# A minibinder against a putative phage abortive infection protein

The target, a putative phage abortive infection protein from an unclassified Pseudomonas, or possibly one domain of it: MYSLFRFIDDVEITQKKHLGAVVRSLLSNHELVFIFYNCLSEKGRKFNRFAIEYALFDNLDVELLLNKMHVVHADRATLGGNKVALSLYEVR

The starting binder, 65 residues long: SSPMEKQLNPEELKLFHEAKKAFNEGDEEEAERIARKLFLSFMKRQGLAPTEEFFEMFFFIVIHQ

This is the structural model for those sequences.
């Protein structure tokens, strides 16, 4: 029982990582910008969890935004490991 | 030429363009129906469970490519 439960957990983690890699492979830089602005809207807030979970904005190029300071309106958690975006966030 | 298009086989690519066409013509119900066929084929090829939450993200990507 305990070993089977751990095996099921390991399969789920592997599938989640695979899904994340697939999701990130489907998106261009311009589509990341589009999703970013959707996450700021009330209609697009449902994508915040996906952005956090799959680290979608780690590779977001802030220079492609209409204004790079727009990152300060995002939920800080969605910026993930994007050091450039976080540096702008912290100096706002 | 988009990253999604590069990941699709020929049959899936046909569905991709058909879904976009239906969406651009205002038939969102048909666009979603076609995109779901595309999604199920794609996820089966990836060996991944086709969850409804991921379909919402996938459909968003399709129509905004």
């Amino acid at each position: 029982m305990y070993s089977l439960f751990r095996f099921i957990d390991d399969v789920e983690i592997t599938q989640k990582k695979h899904l994340g890699a697939v999701v990130r492979s489907l998106l261009s830089n311009h589509e990341l910008v589009f999703i970013f602005y959707n996450c700021l809207s009330e209609k697009g807030r449902k994508f915040n969890r996906f952005a956090i979970e799959y680290a979608l904005f780690d590779n977001l190029d802030v220079e492609l935004l209409l204004n790079k300071m727009h990152v300060v309106h995002a939920d800080r958690a969605t910026l993930g490991g994007n050091k450039v975006a976080l540096s702008l966030y912290e100096v706002r | 030429s988009s990253p999604m298009e590069k990941q699709l086989n020929p049959e899936e690519l046909k569905l991709f363009h058909e879904a976009k066409k239906a969406f651009n013509e205002g038939d969102e119900e048909e666009a979603e129906r076609i995109a779901r066929k595309l999604f199920l084929s794609f996820m089966k090829r990836q060996g991944l469970a086709p969850t409804e939450e991921f379909f919402e993200m996938f459909f968003f990507i399709v129509i905004h490519q």

The site was largely helical and hydrophobic. Binder Pro3, Met4 and Gln7 in helix 1, Phe42 in helix 3 and Phe58 in helix 4 gathered around target Leu26. Helix 4 also ran across target Leu19, Val23, Leu27, Phe34, Ile35, Phe47 and Phe50, and made polar contacts with target Glu31, Lys46 and Arg49.

All structures and binding outcomes here are predictions, with no experimental measurements behind them. Each variant was made from, and compared with, the best design so far.

## 1. L48Y, F60L and H64Y

In this model, L48Y, F60L and H64Y appeared to leave the binder worse at binding the target. Binder Leu48, in a loop, had rested on target His18, Leu19 and Val22. In helix 4, binder Phe60 had met target Phe34, Ile35, Asn38 and Phe47, and binder His64 had touched that same Phe34. The variant could not be placed reliably, so no single mutation could be blamed, and it was dropped.

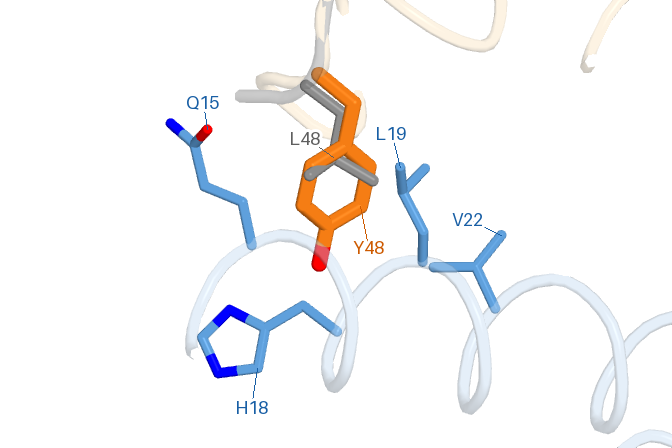
L48Y, with the old side chain in gray, the new one in orange, and target Gln15, His18, Leu19 and Val22 in blue. Each close-up shows one of several predicted models, with close polar atoms joined by dashes; the description keeps to bonds found in a majority of the models.

## 2. Q46N, F54L and F58K

For Q46N, F54L and F58K, the model expected binding to fall. Binder Gln46 had lain against target Val22, binder Phe54 against target Leu19 and Val23, and binder Phe58 against target Leu26. A lysine charge on this nonpolar surface may have been costly, but the variant's position was uncertain and the other mutations could have contributed. None was kept.

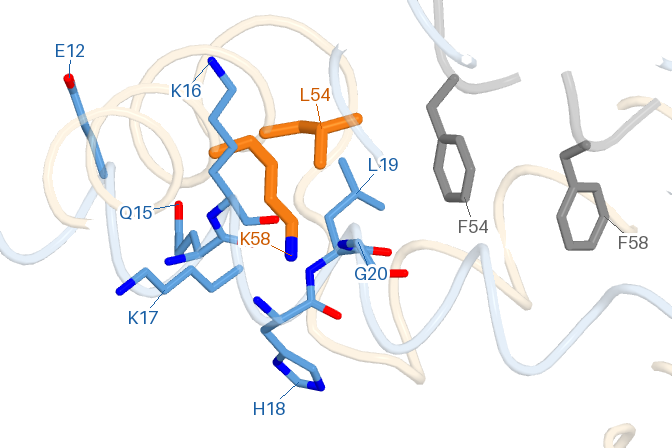
F54L and F58K, laid onto the earlier design's pose, near target Gln15, Lys16, His18 and Leu19.

## 3. H64V

The predicted consequence of H64V was that binding worsened. Binder His64 had leaned on target Phe34, and no dependable pose emerged with valine. Branching close to the backbone makes valine a poor helix former, which may have unsettled the end of helix 4. The mutation was discarded.

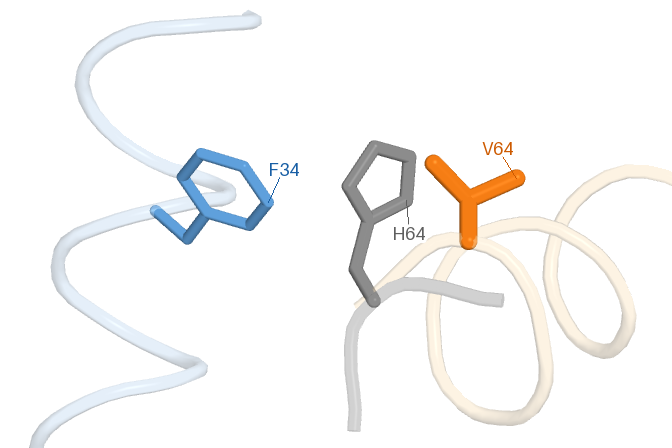
H64V, laid onto the earlier design's pose, beside target Phe34.

## 4. M4K, Q7H and F58L

In this model, M4K, Q7H and F58L appeared to weaken binding. All the replaced binder residues had touched target Leu26, so adding a charge and removing a large ring plausibly spoiled the cover around that leucine. The new contacts could not be established, and the starting design was retained.

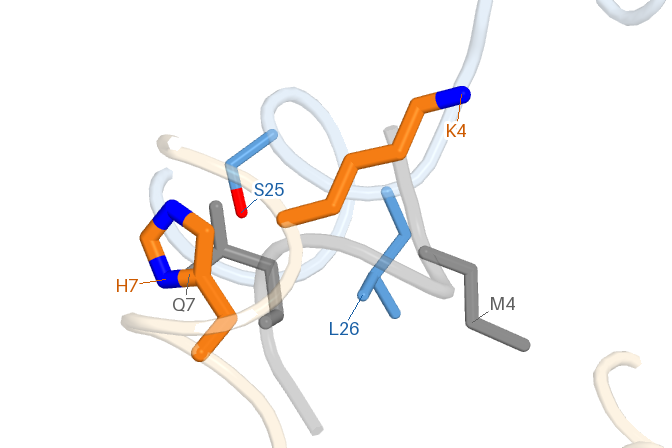
Q7H and M4K, superimposed on the earlier design's pose, with target Ser25 and Leu26.

## 5. M4F

For M4F, the model expected binding to decline. The flexible chain of binder Met4 had rested on target Leu26. Phenylalanine is also hydrophobic, so its rigid bulk was a possible cause, though there was no trustworthy pose to confirm this. Methionine stayed.

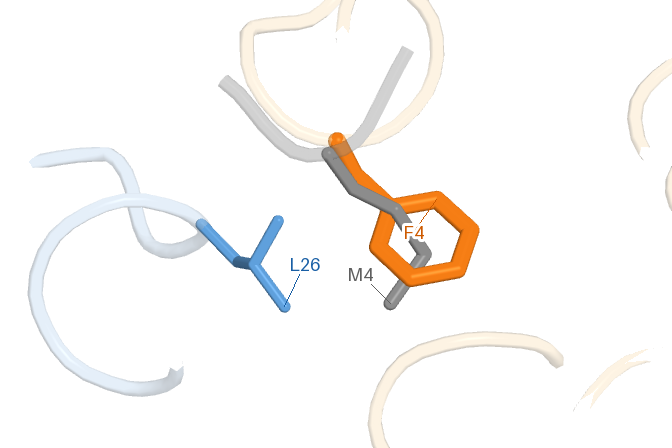
M4F beside target Leu26.

## 6. M4V, L48Y and F60W

With M4V, L48Y and F60W, predicted binding worsened. The mutations shortened the side chain facing target Leu26 and enlarged those facing target Leu19 and Phe47. The binder's placement became uncertain, and the variant was set aside. L48Y had also been part of variant 1, but neither variant isolated its effect.

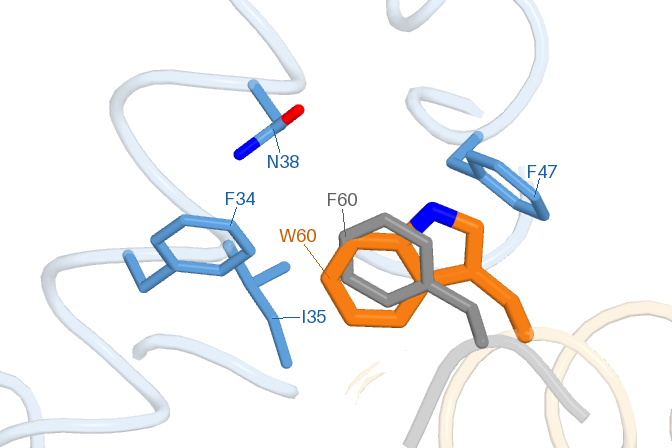
F60W among target Phe34, Ile35, Asn38 and Phe47.

## 7. E56R

In this model, E56R appeared to make the design a poorer binder. Binder Glu56, in helix 4, had formed a salt bridge with target Lys46. Reversing the charge probably exchanged attraction for repulsion, although the arginine's contacts were unresolved. Glutamate was kept.

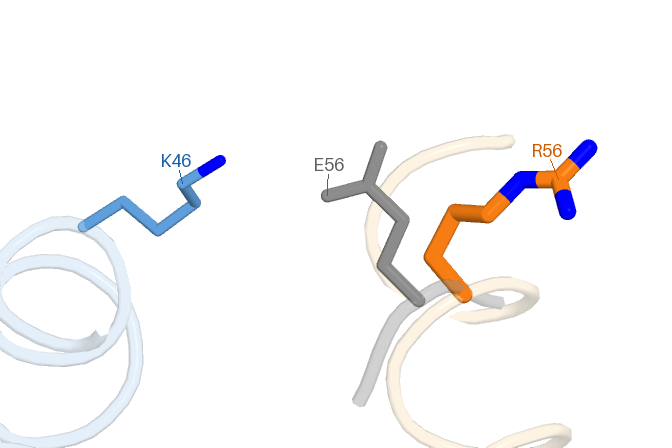
E56R near target Lys46.

## 8. Q46M

For Q46M, the model expected binding to fall. Binder Gln46, in helix 3, had touched target Val22. Methionine would ordinarily suit such a nonpolar neighbor, yet the variant had no reliable pose, and the contacts did not explain the loss. It was not carried forward.

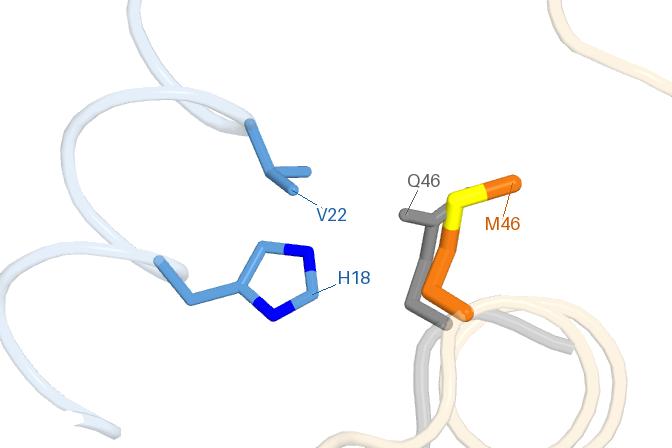
Q46M with target His18 and Val22.

## 9. Q65R

The computed consequence of Q65R was weaker binding. Gln65, the binder's last residue, had lain against target Glu31 and formed a hydrogen bond with it. Arginine could in principle have paired with that acid, but no convincing arrangement was found, suggesting that an opposite charge was not enough. The starting design remained the best so far.

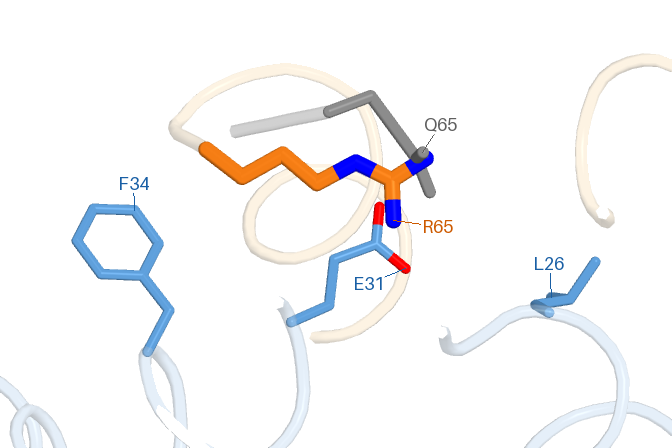
Q65R, laid onto the earlier design's pose, with target Leu26, Glu31 and Phe34.

## 10. H64M

In this model, H64M appeared to leave the binder better at binding the target. Whereas histidine had rested on target Phe34, methionine only grazed target Phe47, and the whole binder shifted. Binder Gln7 reached target Ser25, binder Met43 met target Leu19, and binder Glu53 formed a salt bridge with target Lys16. In exchange, binder Leu48, Glu53 and Phe54 lost touch with target Val22, Phe50 and Val23, respectively.

The benefit seemed to come more from this reseating than from the methionine's own contact. The variant became the best design so far.

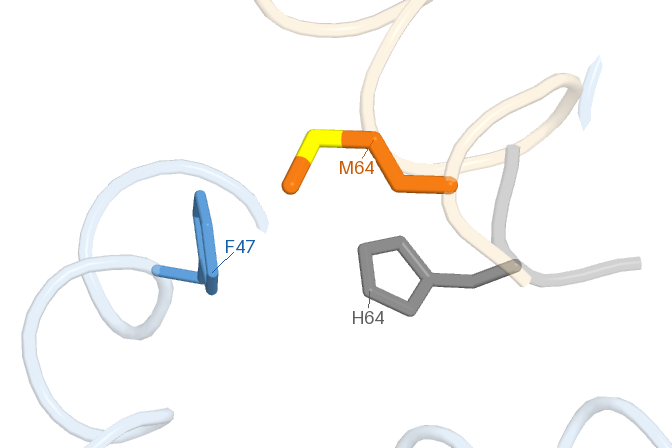
H64M near target Phe47, with the old binder laid onto the new pose.

## 11. Q7T, F54A and Q65K

For Q7T, F54A and Q65K, the model expected binding to rise sharply. Binder Thr7 kept the contact with target Leu26 but gave up Ser25. In the shifted pose, binder Phe54 had pressed on target Gln15, Lys16, Leu19 and Tyr54, of which alanine touched only Leu19. Binder Gln65 had been resting on target Ile35, whereas lysine lay along target Leu27 and Glu31, forming a salt bridge with the latter.

Elsewhere, binder Leu48 traded target Gln15 for Val22, binder Glu53 settled against target Tyr54, binder Phe58 reached target Val23, and binder Met57 left target Leu19. Removing a bulky ring may have let helix 4 sit better, and the salt bridge may have helped, but the effects could not be separated. All three mutations were carried forward.

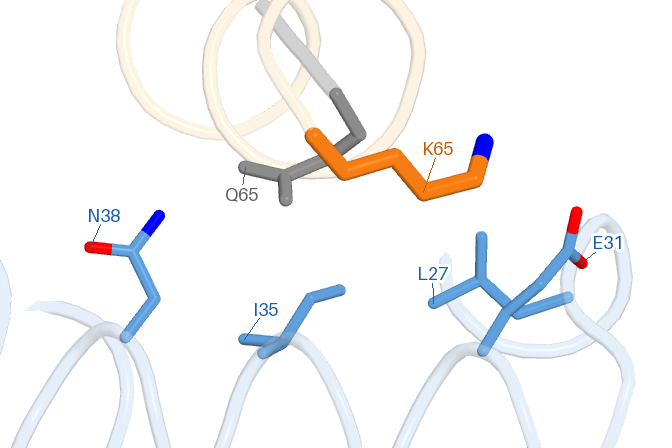
Q65K with target Leu27, Glu31, Ile35 and Asn38.

## 12. E53Y

With E53Y, predicted binding worsened greatly. Although close to the target's own Glu53, binder Glu53 had made a salt bridge with target Lys16 and a hydrogen bond with target Tyr54. A large neutral ring could not preserve the salt bridge and may have crowded this polar spot. The variant lacked a credible pose and was dropped.

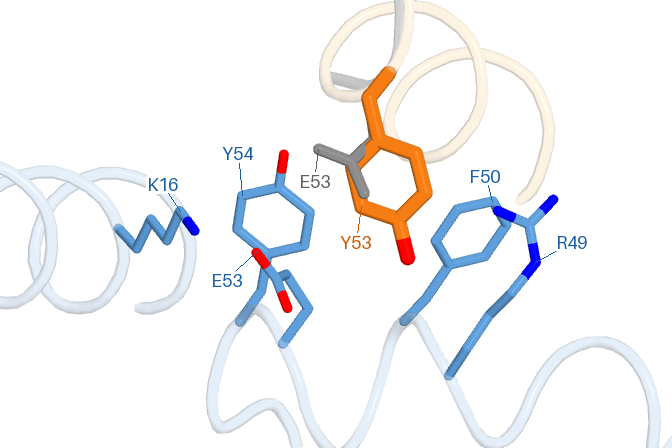
E53Y among target Lys16, Arg49, Phe50, Glu53 and Tyr54.

## 13. E11D, E32K and M64L

In this model, E11D, E32K and M64L appeared to leave the binder far worse at binding. Binder positions 11 and 32, in helices 2 and 3, had no persistent contact with the target before or after. Binder Leu64 lost methionine's faint touch on target Phe47, and binder Phe58 parted from target Val23. These small differences hardly explained so large a decline. None of the mutations was kept.

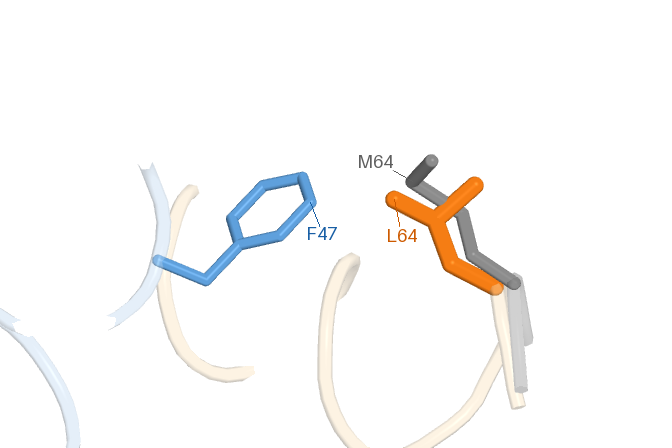
M64L near target Phe47.

## 14. P3I, L48M and I61L

For P3I, L48M and I61L, the model expected binding to fall steeply. Binder Pro3 had fitted against target Leu26, Leu27 and Ser28, binder Leu48 against target Leu19 and Val22, and binder Ile61 among target Val23, Leu27, Ile35 and Leu56. Every replacement was nonpolar, which suggested that shape mattered at one or more of these positions. The variant could not be positioned with confidence and was discarded.

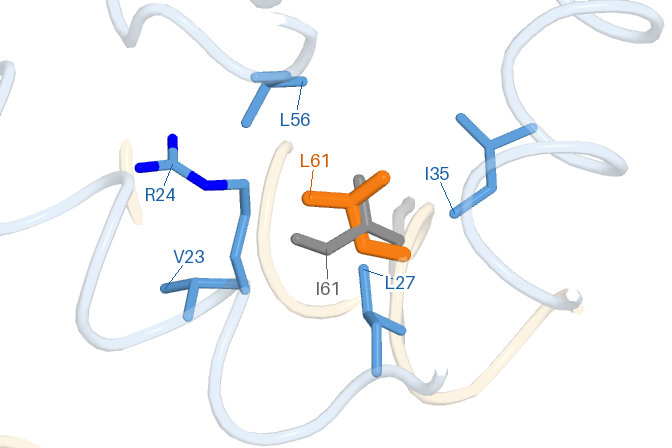
I61L among target Val23, Arg24, Leu27, Ile35 and Leu56.

## 15. E56L

The predicted consequence of E56L was that binding worsened. By this stage binder Glu56 paired with target Arg49 and lay against target Phe50. Leucine preserved the contact with the ring but lost the salt bridge, implying that an acidic partner for target Arg49 was useful. Glutamate stayed.

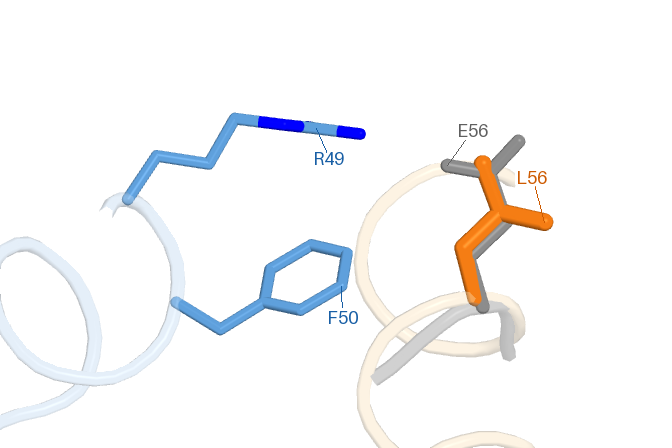
E56L with target Arg49 and Phe50.

## 16. E53K, A54S and F58I

In this model, E53K, A54S and F58I appeared to weaken binding severely. Lysine put a positive charge where binder Glu53 had paired with target Lys16, serine added a hydroxyl where binder Ala54 had touched target Leu19, and isoleucine replaced the ring on target Val23. Charge repulsion was a plausible contributor, but the new contacts were undetermined. The variant was set aside.

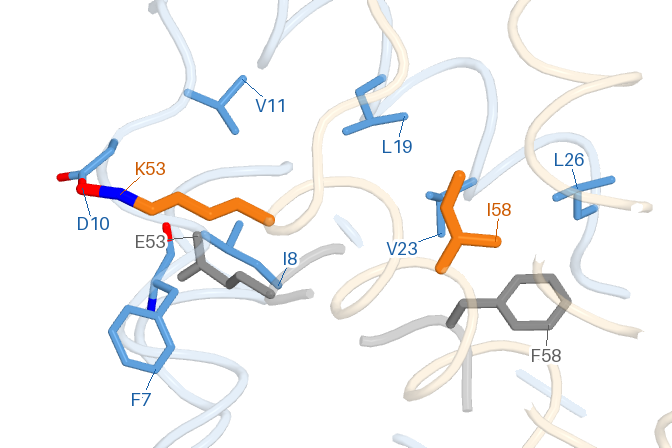
E53K and F58I, with target residues including Val11, Leu19, Val23 and Leu26.

## 17. E53D

For E53D, the model expected binding to rise. The shorter acid switched its salt bridge from target Lys16 to target Arg49, which binder Glu56 released. It no longer lay against target Tyr54 but kept the hydrogen bond to it, and it remained near target Glu53. Binder Ala54 also gained a backbone hydrogen bond with target Tyr54. Aspartate may thus have allowed a closer fit while preserving the negative charge, and it was kept.

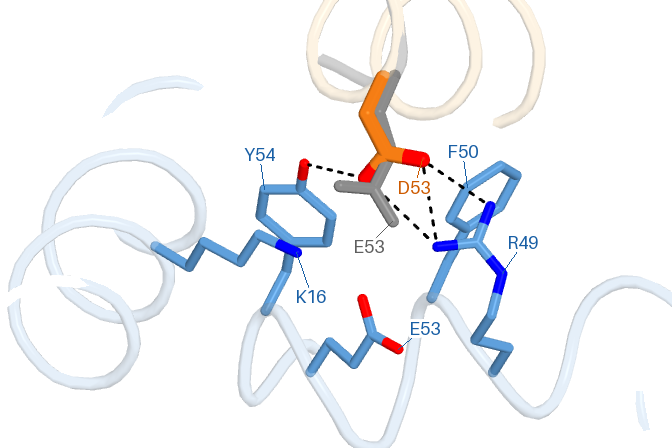
E53D among target Lys16, Arg49, Phe50, Glu53 and Tyr54.

## The final design

The best design overall carried Q7T, E53D, F54A, H64M and Q65K: SSPMEKTLNPEELKLFHEAKKAFNEGDEEEAERIARKLFLSFMKRQGLAPTEDAFEMFFFIVIMK

It was predicted to bind far better than the starting design, and its interface was modelled with confidence.

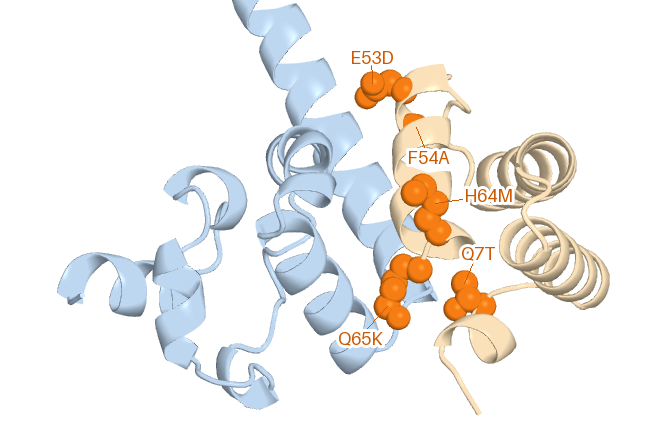
The final complex, with the target in pale blue, the binder in pale orange, and side chains that differ from the start as orange spheres.

## What this target wants from a binder

The predictions favored a closely fitted hydrophobic face on helix 4. Binder Met57, Phe58, Phe60 and Ile61 together covered target Val23, Leu27, Ile35, Cys39, Phe47, Phe50, Tyr54 and Leu56. Binder Pro3, Met4, Thr7, Leu8 and Phe42 surrounded target Leu26, while binder Met43, Gln46 and Leu48 covered target Leu19 and Val22.

They also favored acids at binder positions 53 and 56, with aspartate at 53 engaging target Arg49 and Tyr54, and methionine at binder position 64 despite its minimal contact. The small binder Ala54 was favored together with Thr7 and Lys65, with no separate evidence for any of them. That lysine finally rested on target Phe34, so its earlier salt bridge seemed dispensable.

The predictions argued against replacing those acids with positive or hydrophobic side chains, and against binder Phe4, Met46, Val64 and Arg65, each tested alone in the starting design. Reshaping binder positions 3, 48, 58, 60 and 61 was also disfavored, though only in combined variants. Hydrophobicity alone did not appear sufficient, and the modelled site favored side chains whose size and shape also matched its surface.